Scientist: The target is human Transcription elongation factor 1 homolog: MGRRKSKRKPPPKKKMTGTLETQFTCPFCNHEKSCDVKMDRARNTGVISCTVCLEEFQTPITYLSEPVDVYSDWIDACEAANQ

The starting antibody Fv, with VH and VL each numbered sequentially, is: VH: EVQLVESGGGLVQPGGSLRLSCAASGFTIIMHWMNWVRQAPGKGLEWVGEILPSPYSYTTHYAESVKGRFTISRDDSKNSLYLQMNSLKTEDTAVYYCARLMAYIDENDHLYYSMDPWGQGTTVTVSS VL: DIVMTQTPLSLSVTPGQPASISCKSSQSLLTDEGDTYLNWVLQKPGQSPQRLIYEVSKLASGVPDRFSGSGSGTDFTLKISRVEAEDVGVYYCMQLLYLTTFGQGTKLEIK

Modelled complex:
Amino acid sequence: MGRRKSKRKPPPKKKMTGTLETQFTCPFCNHEKSCDVKMDRARNTGVISCTVCLEEFQTPITYLSEPVDVYSDWIDACEAANQ
Amino acid sequence: EVQLVESGGGLVQPGGSLRLSCAASGFTIIMHWMNWVRQAPGKGLEWVGEILPSPYSYTTHYAESVKGRFTISRDDSKNSLYLQMNSLKTEDTAVYYCARLMAYIDENDHLYYSMDPWGQGTTVTVSS
Amino acid sequence: DIVMTQTPLSLSVTPGQPASISCKSSQSLLTDEGDTYLNWVLQKPGQSPQRLIYEVSKLASGVPDRFSGSGSGTDFTLKISRVEAEDVGVYYCMQLLYLTTFGQGTKLEIK
């Protein structure tokens, strides 16, 4: 859950000093805490990308989706690609 | 290196059919939205359609000008994208490109989309 | 469908002079999250299209800083501060908010 307290939708800025559970280990380069997630409500898509190797992934989201769900989908897709 | 290569273009009569292929190398298409874009001689770019990856159940969308006549498919195991063109018309004469939709998040948490790479194109001529 | 309208459709520019290309969308490309999915694509003579600018104003890797993009909502502009011979080609605006659509293209020529 974000740290937003506004009655209106606040500026979409991720707090880099927030919970560690919103930063993920890249399945391609194995760099810890290297992957960022953005919930793109305009296209109903969760986007995850690695800031080190630049690998990225898109998966559908709903209003109930959390960043970890996007990451889990990415891991599942990587496993399927390796079959 | 990341690359897309189209093939299967040729000369066909109106009412005919043709199947184009797009082979990817340097990345796997399984995770990506893939597009077909065409360019008639001396004209601009026209989006033909897209196919989404498995998380979206391989949903397809088409430009109105080709809906019902063209079918986009993919074979993730062959890392390939296809365009089946039926009931071809002379206005379908064009160079056909495939392109990957890119998405990434920069260090300021801004989300970007673009099309990269594009293939070199394959030419379809529909002529009586 | 979102209609993208470019002006002019053709430019002939003396080397070293500026160029400006307008793109207007039939509806706003701005999302509630503050993103604007407007790209510029360049097709050099005899080549495939290549990305040039994304998110209105962000230059793709390798694009010289004499290129700039600006605009908001429905009105967008591509500028080249000093046109060089390598800049010849056709420039397209492209939106990625809904089903992809392109402007008609603006052909840039030297002379």

Colleague: All structures and binding outcomes here are computed predictions, not measurements.

Scientist: What is the expected effect of VH M31W + VH Y113D on binding?

Colleague: It is expected to diminish binding. In the parent sequence, VH Met31 rests against target Phe28, Phe57, Trp74, Ala77 and Cys78, while VH Tyr113 hydrogen-bonds to target Asp40 and Arg43. The mutant cannot be placed reliably, so either site could be responsible.

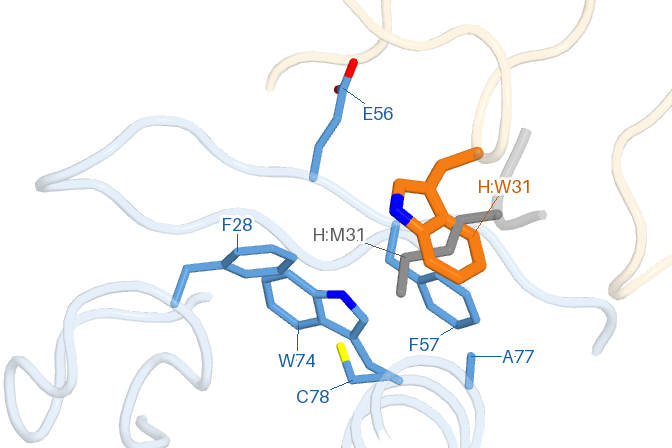
VH M31W near target Phe28, Phe57 and Trp74, with the old side chain gray, the new orange and target residues blue. Each close-up shows one of several predicted models, with close polar atoms joined by dashes; the text counts only contacts that most of the models share.

Scientist: Does VH P55G + VH D109S + VH Y113E bind more tightly than the parent sequence?

Colleague: No, predicted binding is weaker. VH Pro55 originally meets target Phe57, Thr59 and Pro60, and VH Asp109 makes a backbone hydrogen bond to target Lys38. Removing the proline and tyrosine rings may cost packing, but the mutant's pose is uncertain.

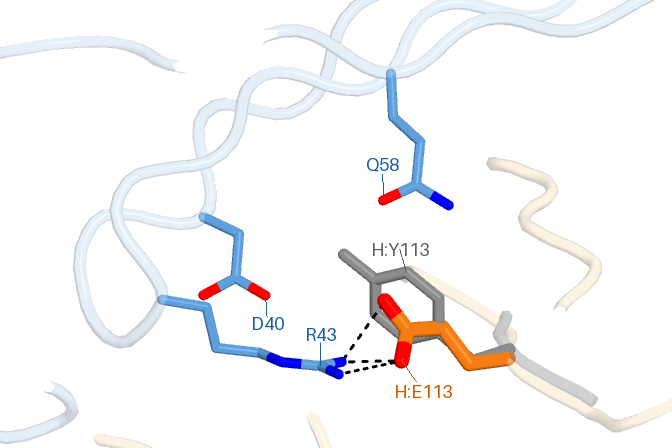
VH Y113E near target Asp40, Arg43 and Gln58, with the old binder overlaid on the new pose.

Scientist: Is VH M102N + VL L96W better, worse or the same?

Colleague: Worse, by prediction. In the parent sequence, VH Met102 grazes target Glu56, and VL Leu96 has a backbone hydrogen bond to target Arg43. Without a dependable pose for the mutant, the cause stays unclear.

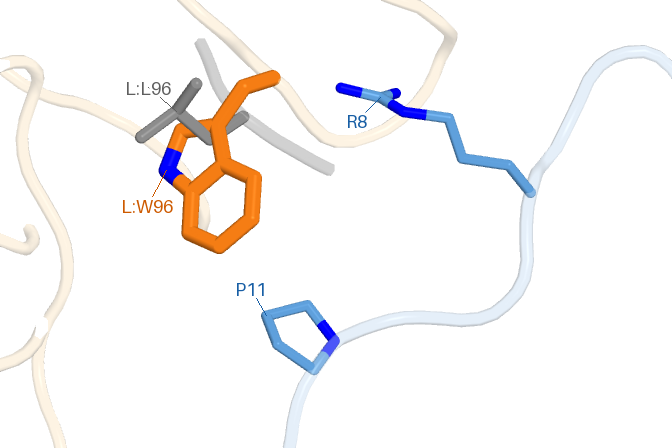
VL L96W near target Arg8 and Pro11, with the old binder overlaid on the new pose.

Scientist: Would you expect VH M102N + VL D32W + VL Y37W to destabilise the complex?

Colleague: Yes, it is predicted to be destabilised. VL Asp32 has no lasting contact, but VL Tyr37 hydrogen-bonds to target Asp40 and lies against target Arg43. Losing that hydroxyl might matter, though the new contacts cannot be determined.

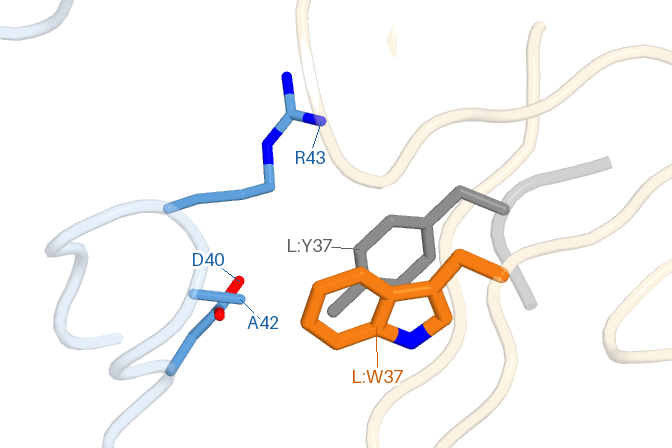
VL Y37W near target Asp40, Ala42 and Arg43.

Scientist: What should VH W33G + VH I105T + VL L97F do to binding?

Colleague: It is expected to weaken it. VH Trp33 originally covers target Arg43 and Gln58, VH Ile105 lies along target Asp36, Val37, Lys38 and Val47, and VL Leu97 brushes target Ala42 and Arg43. Both VH substitutions remove nonpolar surface, a plausible cost, although no reliable pose emerges.

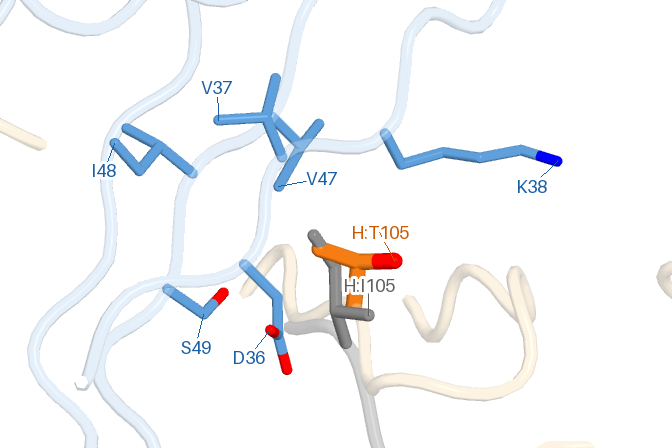
VH I105T near target Val37, Lys38 and Val47.

Scientist: Does VH H32K + VH Y113E + VL T31F tighten binding?

Colleague: No, modelled binding is weaker. The substitutions affect VH His32, which hydrogen-bonds to target Glu56, VL Thr31, which touches target Ala42, and again VH Tyr113. The mutant's placement is too uncertain to explain the loss.

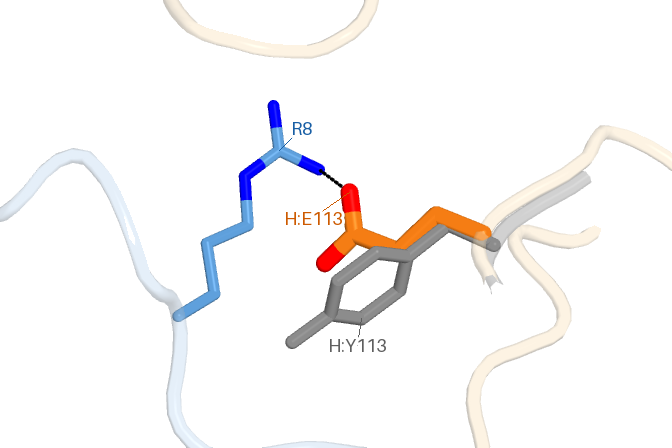
VH Y113E near target Arg8, with the old binder overlaid on the new pose.

Scientist: How does VH H32R + VL E33W + VL L96Y compare with the parent sequence?

Colleague: About the same, by prediction. VH Arg32 forms a salt bridge with target Glu56, VL Trp33 removes a negative charge beside target Asp40, and VL Tyr96 keeps the backbone bond to target Arg43. Lost packing on target Trp74, Ala77 and Ala81 may offset the gains. The starting design remains the parent sequence.

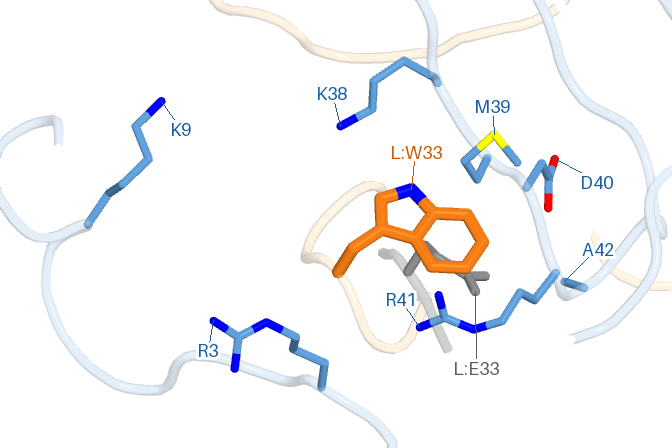
VL E33W near target Lys38, Asp40 and Arg41.

Scientist: Would VH M31P + VH Y56F destabilise the complex?

Colleague: No, it is predicted to be far more stable, and this becomes the parent sequence. In CDR-H2, VH Phe56 trades a hydrogen bond to target Thr45 for packing against it, while keeping target Gln58, Thr59 and Pro60. VH Pro31 leaves the hydrophobic patch for target Glu56, and VH Trp33 gains a hydrogen bond to target Gln58. A less polar ring may suit this strand surface, but the contacts do not fully explain so large a gain, and neither substitution can take sole credit.

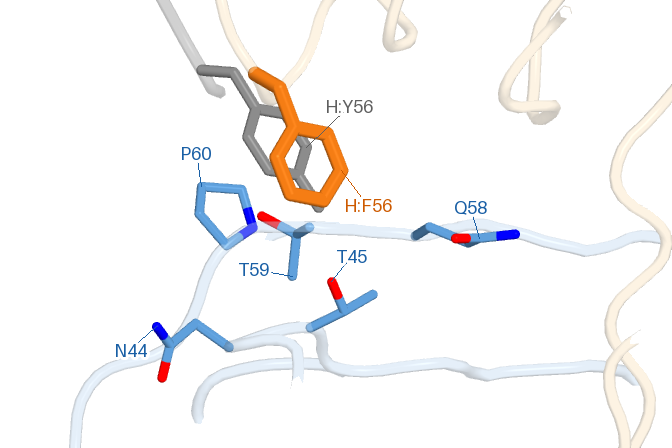
VH Y56F near target Thr45, Gln58, Thr59 and Pro60.

Scientist: What is the expected effect of VH P31F + VH M102L + VH D109G?

Colleague: Essentially none is expected. VH Phe31 reaches target Phe28, Phe57, Ala77 and Cys78, while VH Leu102 only skims target Glu56. Replacing VH Asp109 removes a like charge near target Asp36, but also a salt bridge to target Lys15 and the backbone bond to target Lys38. These may cancel.

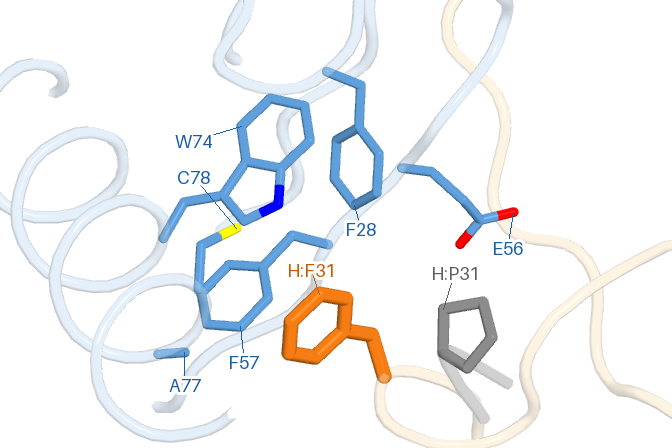
VH P31F near target Phe28, Phe57, Ala77 and Cys78.

Scientist: Does VH H32K + VH N108D + VH D109G bind more tightly?

Colleague: No, predicted binding is weaker. VH Lys32 gains a salt bridge to target Glu56, but VH Pro31 loses its contact there. VH Gly109 keeps the backbone bond while giving up the bridge to target Lys15, and VH position 108 still has no stable partner. No single cause stands out.

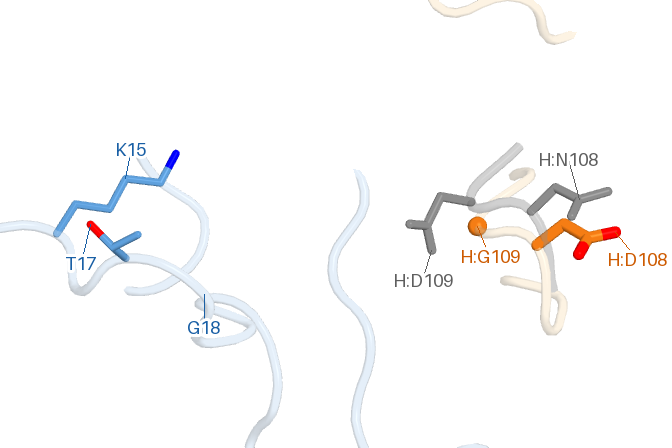
VH N108D + VH D109G near target Lys15, Thr17 and Gly18.

Scientist: Is VH W33E + VL L96Y better, worse or the same?

Colleague: Worse, as modelled. VH Glu33 forms a salt bridge with target Arg43, but loses tryptophan's packing there and its hydrogen bond to target Gln58. VL Tyr96 retains its backbone bond. The charge pair may be a poor replacement for the ring, though the substitutions are not separated.

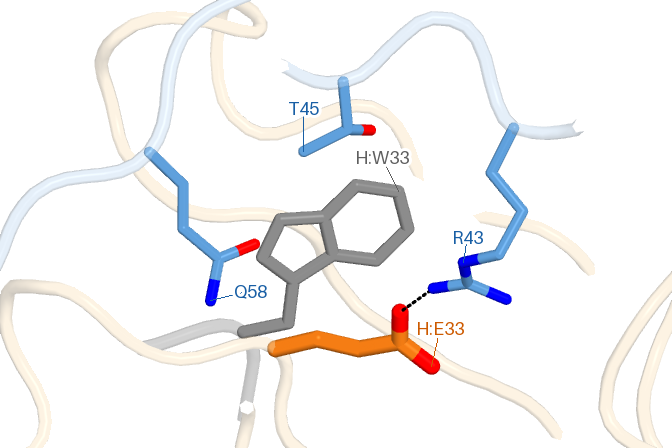
VH W33E near target Arg43, Thr45 and Gln58.

Scientist: Would you expect VH P31F + VH Y104Q + VH D109N to destabilise the complex?

Colleague: No, slight stabilisation is predicted, and all three carry forward. VH Phe31 reaches the hydrophobic patch again. In CDR-H3, VH Gln104 hydrogen-bonds to target Glu56 and the backbone of target Leu54, where tyrosine has no lasting contact. VH Asn109 loses the bridge to target Lys15, but keeps the backbone bond to target Lys38 without putting a negative charge near target Asp36. Any of the three could contribute.

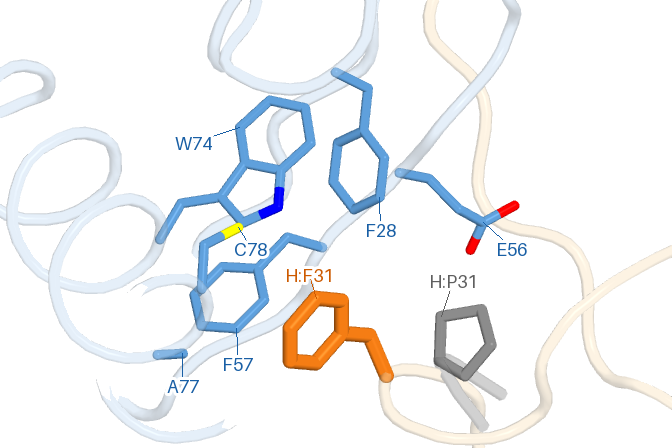
VH P31F near target Phe28, Glu56, Phe57 and Cys78.

Scientist: What should VH L52R + VH P53S + VH H110T do to binding?

Colleague: It is expected to enhance binding slightly, making this the parent sequence. None of the replaced residues contacts the target consistently, nor does VH Arg52. VH Ser53 grazes target Gln58, VH Thr110 grazes target Lys38, and VH Trp33 loses its hydrogen bond. These contacts do not explain the gain.

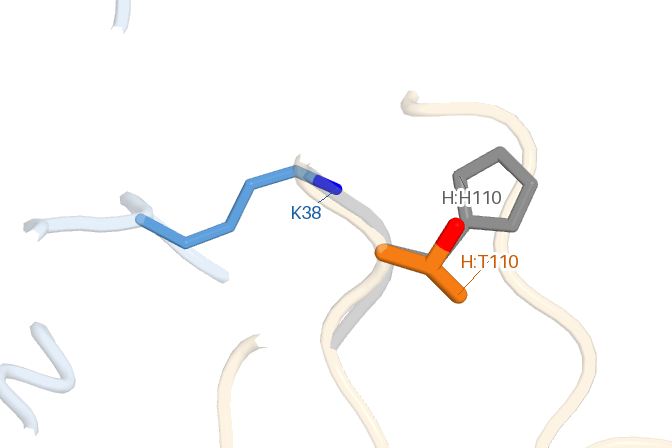
VH H110T near target Lys38.

Scientist: Does VH I29F + VH H32K + VH M102L bind more tightly?

Colleague: No, predicted binding is essentially unchanged. VH position 29 stays unengaged, while VH Lys32 and Leu102 meet target Glu56 much as their predecessors do. Elsewhere, a hydrogen bond to target Glu55 appears and one to target Glu56 disappears.

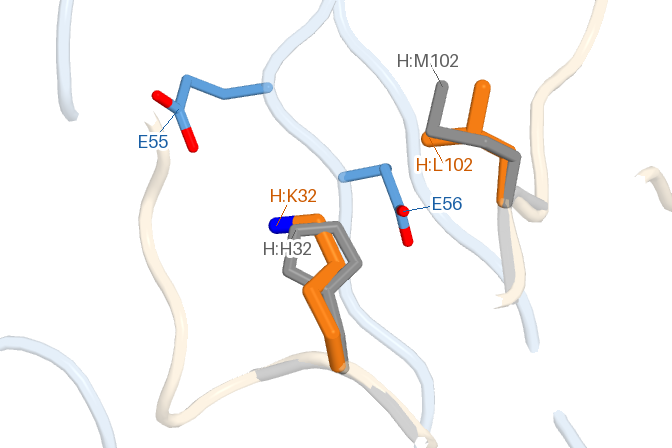
VH H32K + VH M102L near target Glu55 and Glu56.

Scientist: Is VH I29F + VL Y98G + VL L99G better, worse or the same?

Colleague: About the same, by prediction. None of these positions holds the target before or after, which may be why CDR-L3 tolerates losing two large side chains.

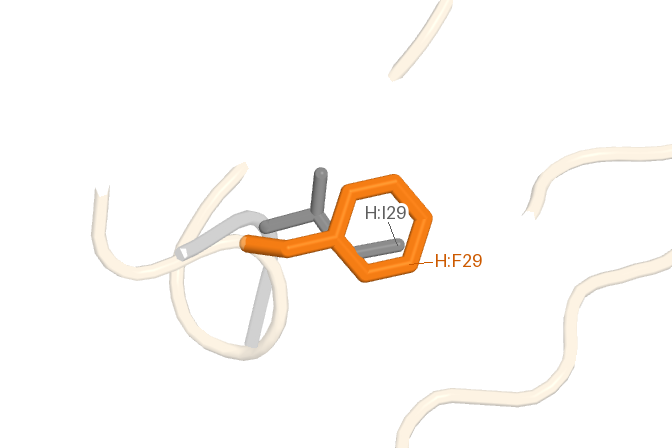
VH I29F, with no target residue close enough to draw.

Scientist: Would VH A103H + VH I105F + VH Y113E destabilise the complex?

Colleague: No, computed stability stays about the same. VH His103 adds hydrogen bonds to target Glu56 and Gln58. VH Phe105 extends its packing to target Ile48 and Ser49 but loses the backbone bond to the latter. VH Glu113 exchanges tyrosine's contacts for a salt bridge with target Arg43, and VH Trp33 loses its packing. Gains may balance losses, so the tyrosine is replaceable in this combination.

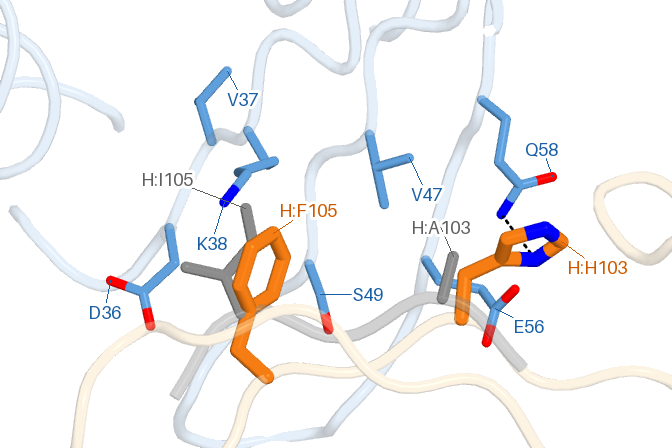
VH A103H + VH I105F near target Val47, Ser49, Glu56 and Gln58.

Scientist: What is the expected effect of VH F31G + VH Q104Y + VH T110I?

Colleague: It is expected to diminish binding greatly. VH Gly31 gives up the hydrophobic packing, VH Tyr104 loses both of glutamine's hydrogen bonds, and VH Ile110 loses a faint contact with target Lys38. VH Ala103 also loses its backbone bond to target Glu56. Loosening neighbouring sites together may explain the size of the drop.

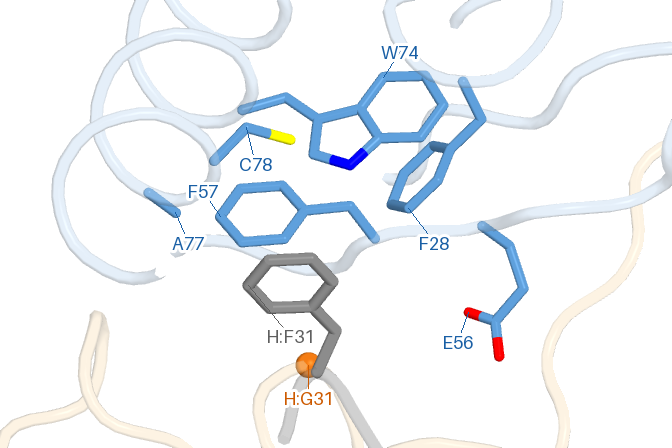
VH F31G near target Phe28, Phe57, Ala77 and Cys78.

Scientist: Does VH M102L + VH N109G + VH T110S tighten binding?

Colleague: No, modelled binding hardly changes. VH Leu102 and Ser110 keep light contacts with target Glu56 and Lys38, respectively. VH Gly109 preserves the backbone bond to target Lys38, which needs no binder side chain.

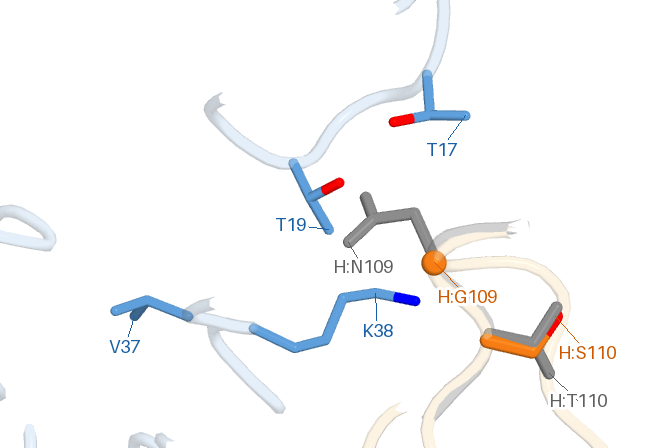
VH N109G + VH T110S near target Val37 and Lys38.

Scientist: How does VH H32K + VH M115F compare with the parent sequence?

Colleague: About the same, by prediction. VH Lys32 adds a salt bridge to target Glu56, perhaps offset by VH Ala103 losing its backbone bond there and by reduced packing on target Phe28 and Val47. VH position 115 has no persistent contact either way.

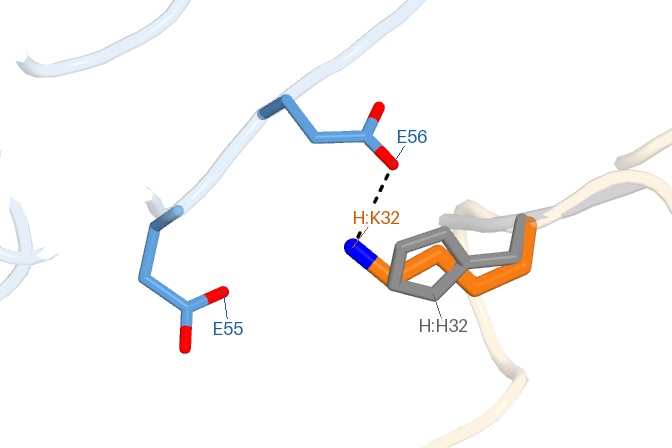
VH H32K near target Glu55 and Glu56.

Scientist: Which design is best overall?

Colleague: The one carrying VH M31F + L52R + P53S + Y56F + Y104Q + D109N + H110T, with VL unchanged. It is predicted to bind far better than the start, with a confidently modelled interface: VH: EVQLVESGGGLVQPGGSLRLSCAASGFTIIFHWMNWVRQAPGKGLEWVGEIRSSPFSYTTHYAESVKGRFTISRDDSKNSLYLQMNSLKTEDTAVYYCARLMAQIDENNTLYYSMDPWGQGTTVTVSS VL: DIVMTQTPLSLSVTPGQPASISCKSSQSLLTDEGDTYLNWVLQKPGQSPQRLIYEVSKLASGVPDRFSGSGSGTDFTLKISRVEAEDVGVYYCMQLLYLTTFGQGTKLEIK

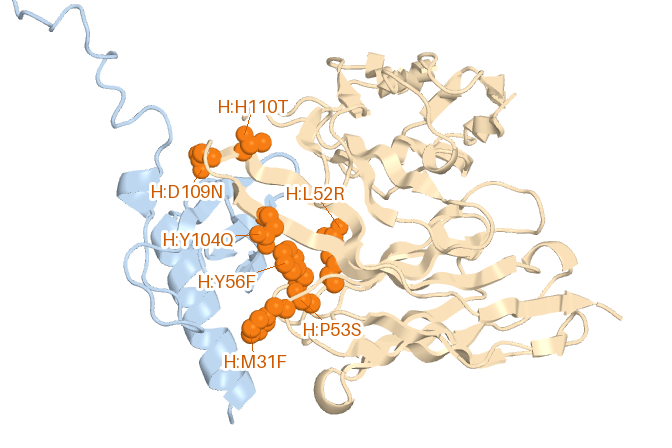
The final complex, with the target pale blue, the binder pale orange and side chains that differ from the start as orange spheres.

Scientist: What does this target want from a binder?

Colleague: The predictions favor nonpolar packing across its strands, edged with hydrogen bonds. VH Phe56 covers target Thr45 and Gln58 through Pro60, VH Trp33 meets target Arg43 and Gln58, and VH Ala103, Ile105 and Leu111 surround target Val47. VH Tyr113 and VL Tyr37 offer hydroxyls to target Asp40 and rings to target Arg43, while VL Asp35 pairs with target Lys38.

VH Phe31 suits the patch around target Phe28 and Phe57, although the largest predicted gain comes with VH Pro31 and Phe56 together. The best design also has a hydrogen-bonding amide at VH 104 and a neutral residue at VH 109, neither assessed alone.

The predictions argue against glycine at VH 31, 33 or 55, glutamate at VH 33 and, usually, an acid at VH 113, though all appear only in combinations. Mutants adding salt bridges to target Glu56 or Arg43 show no predicted gain, so the predictions favor preserving packing and hydrogen bonds over trading them for charge pairs.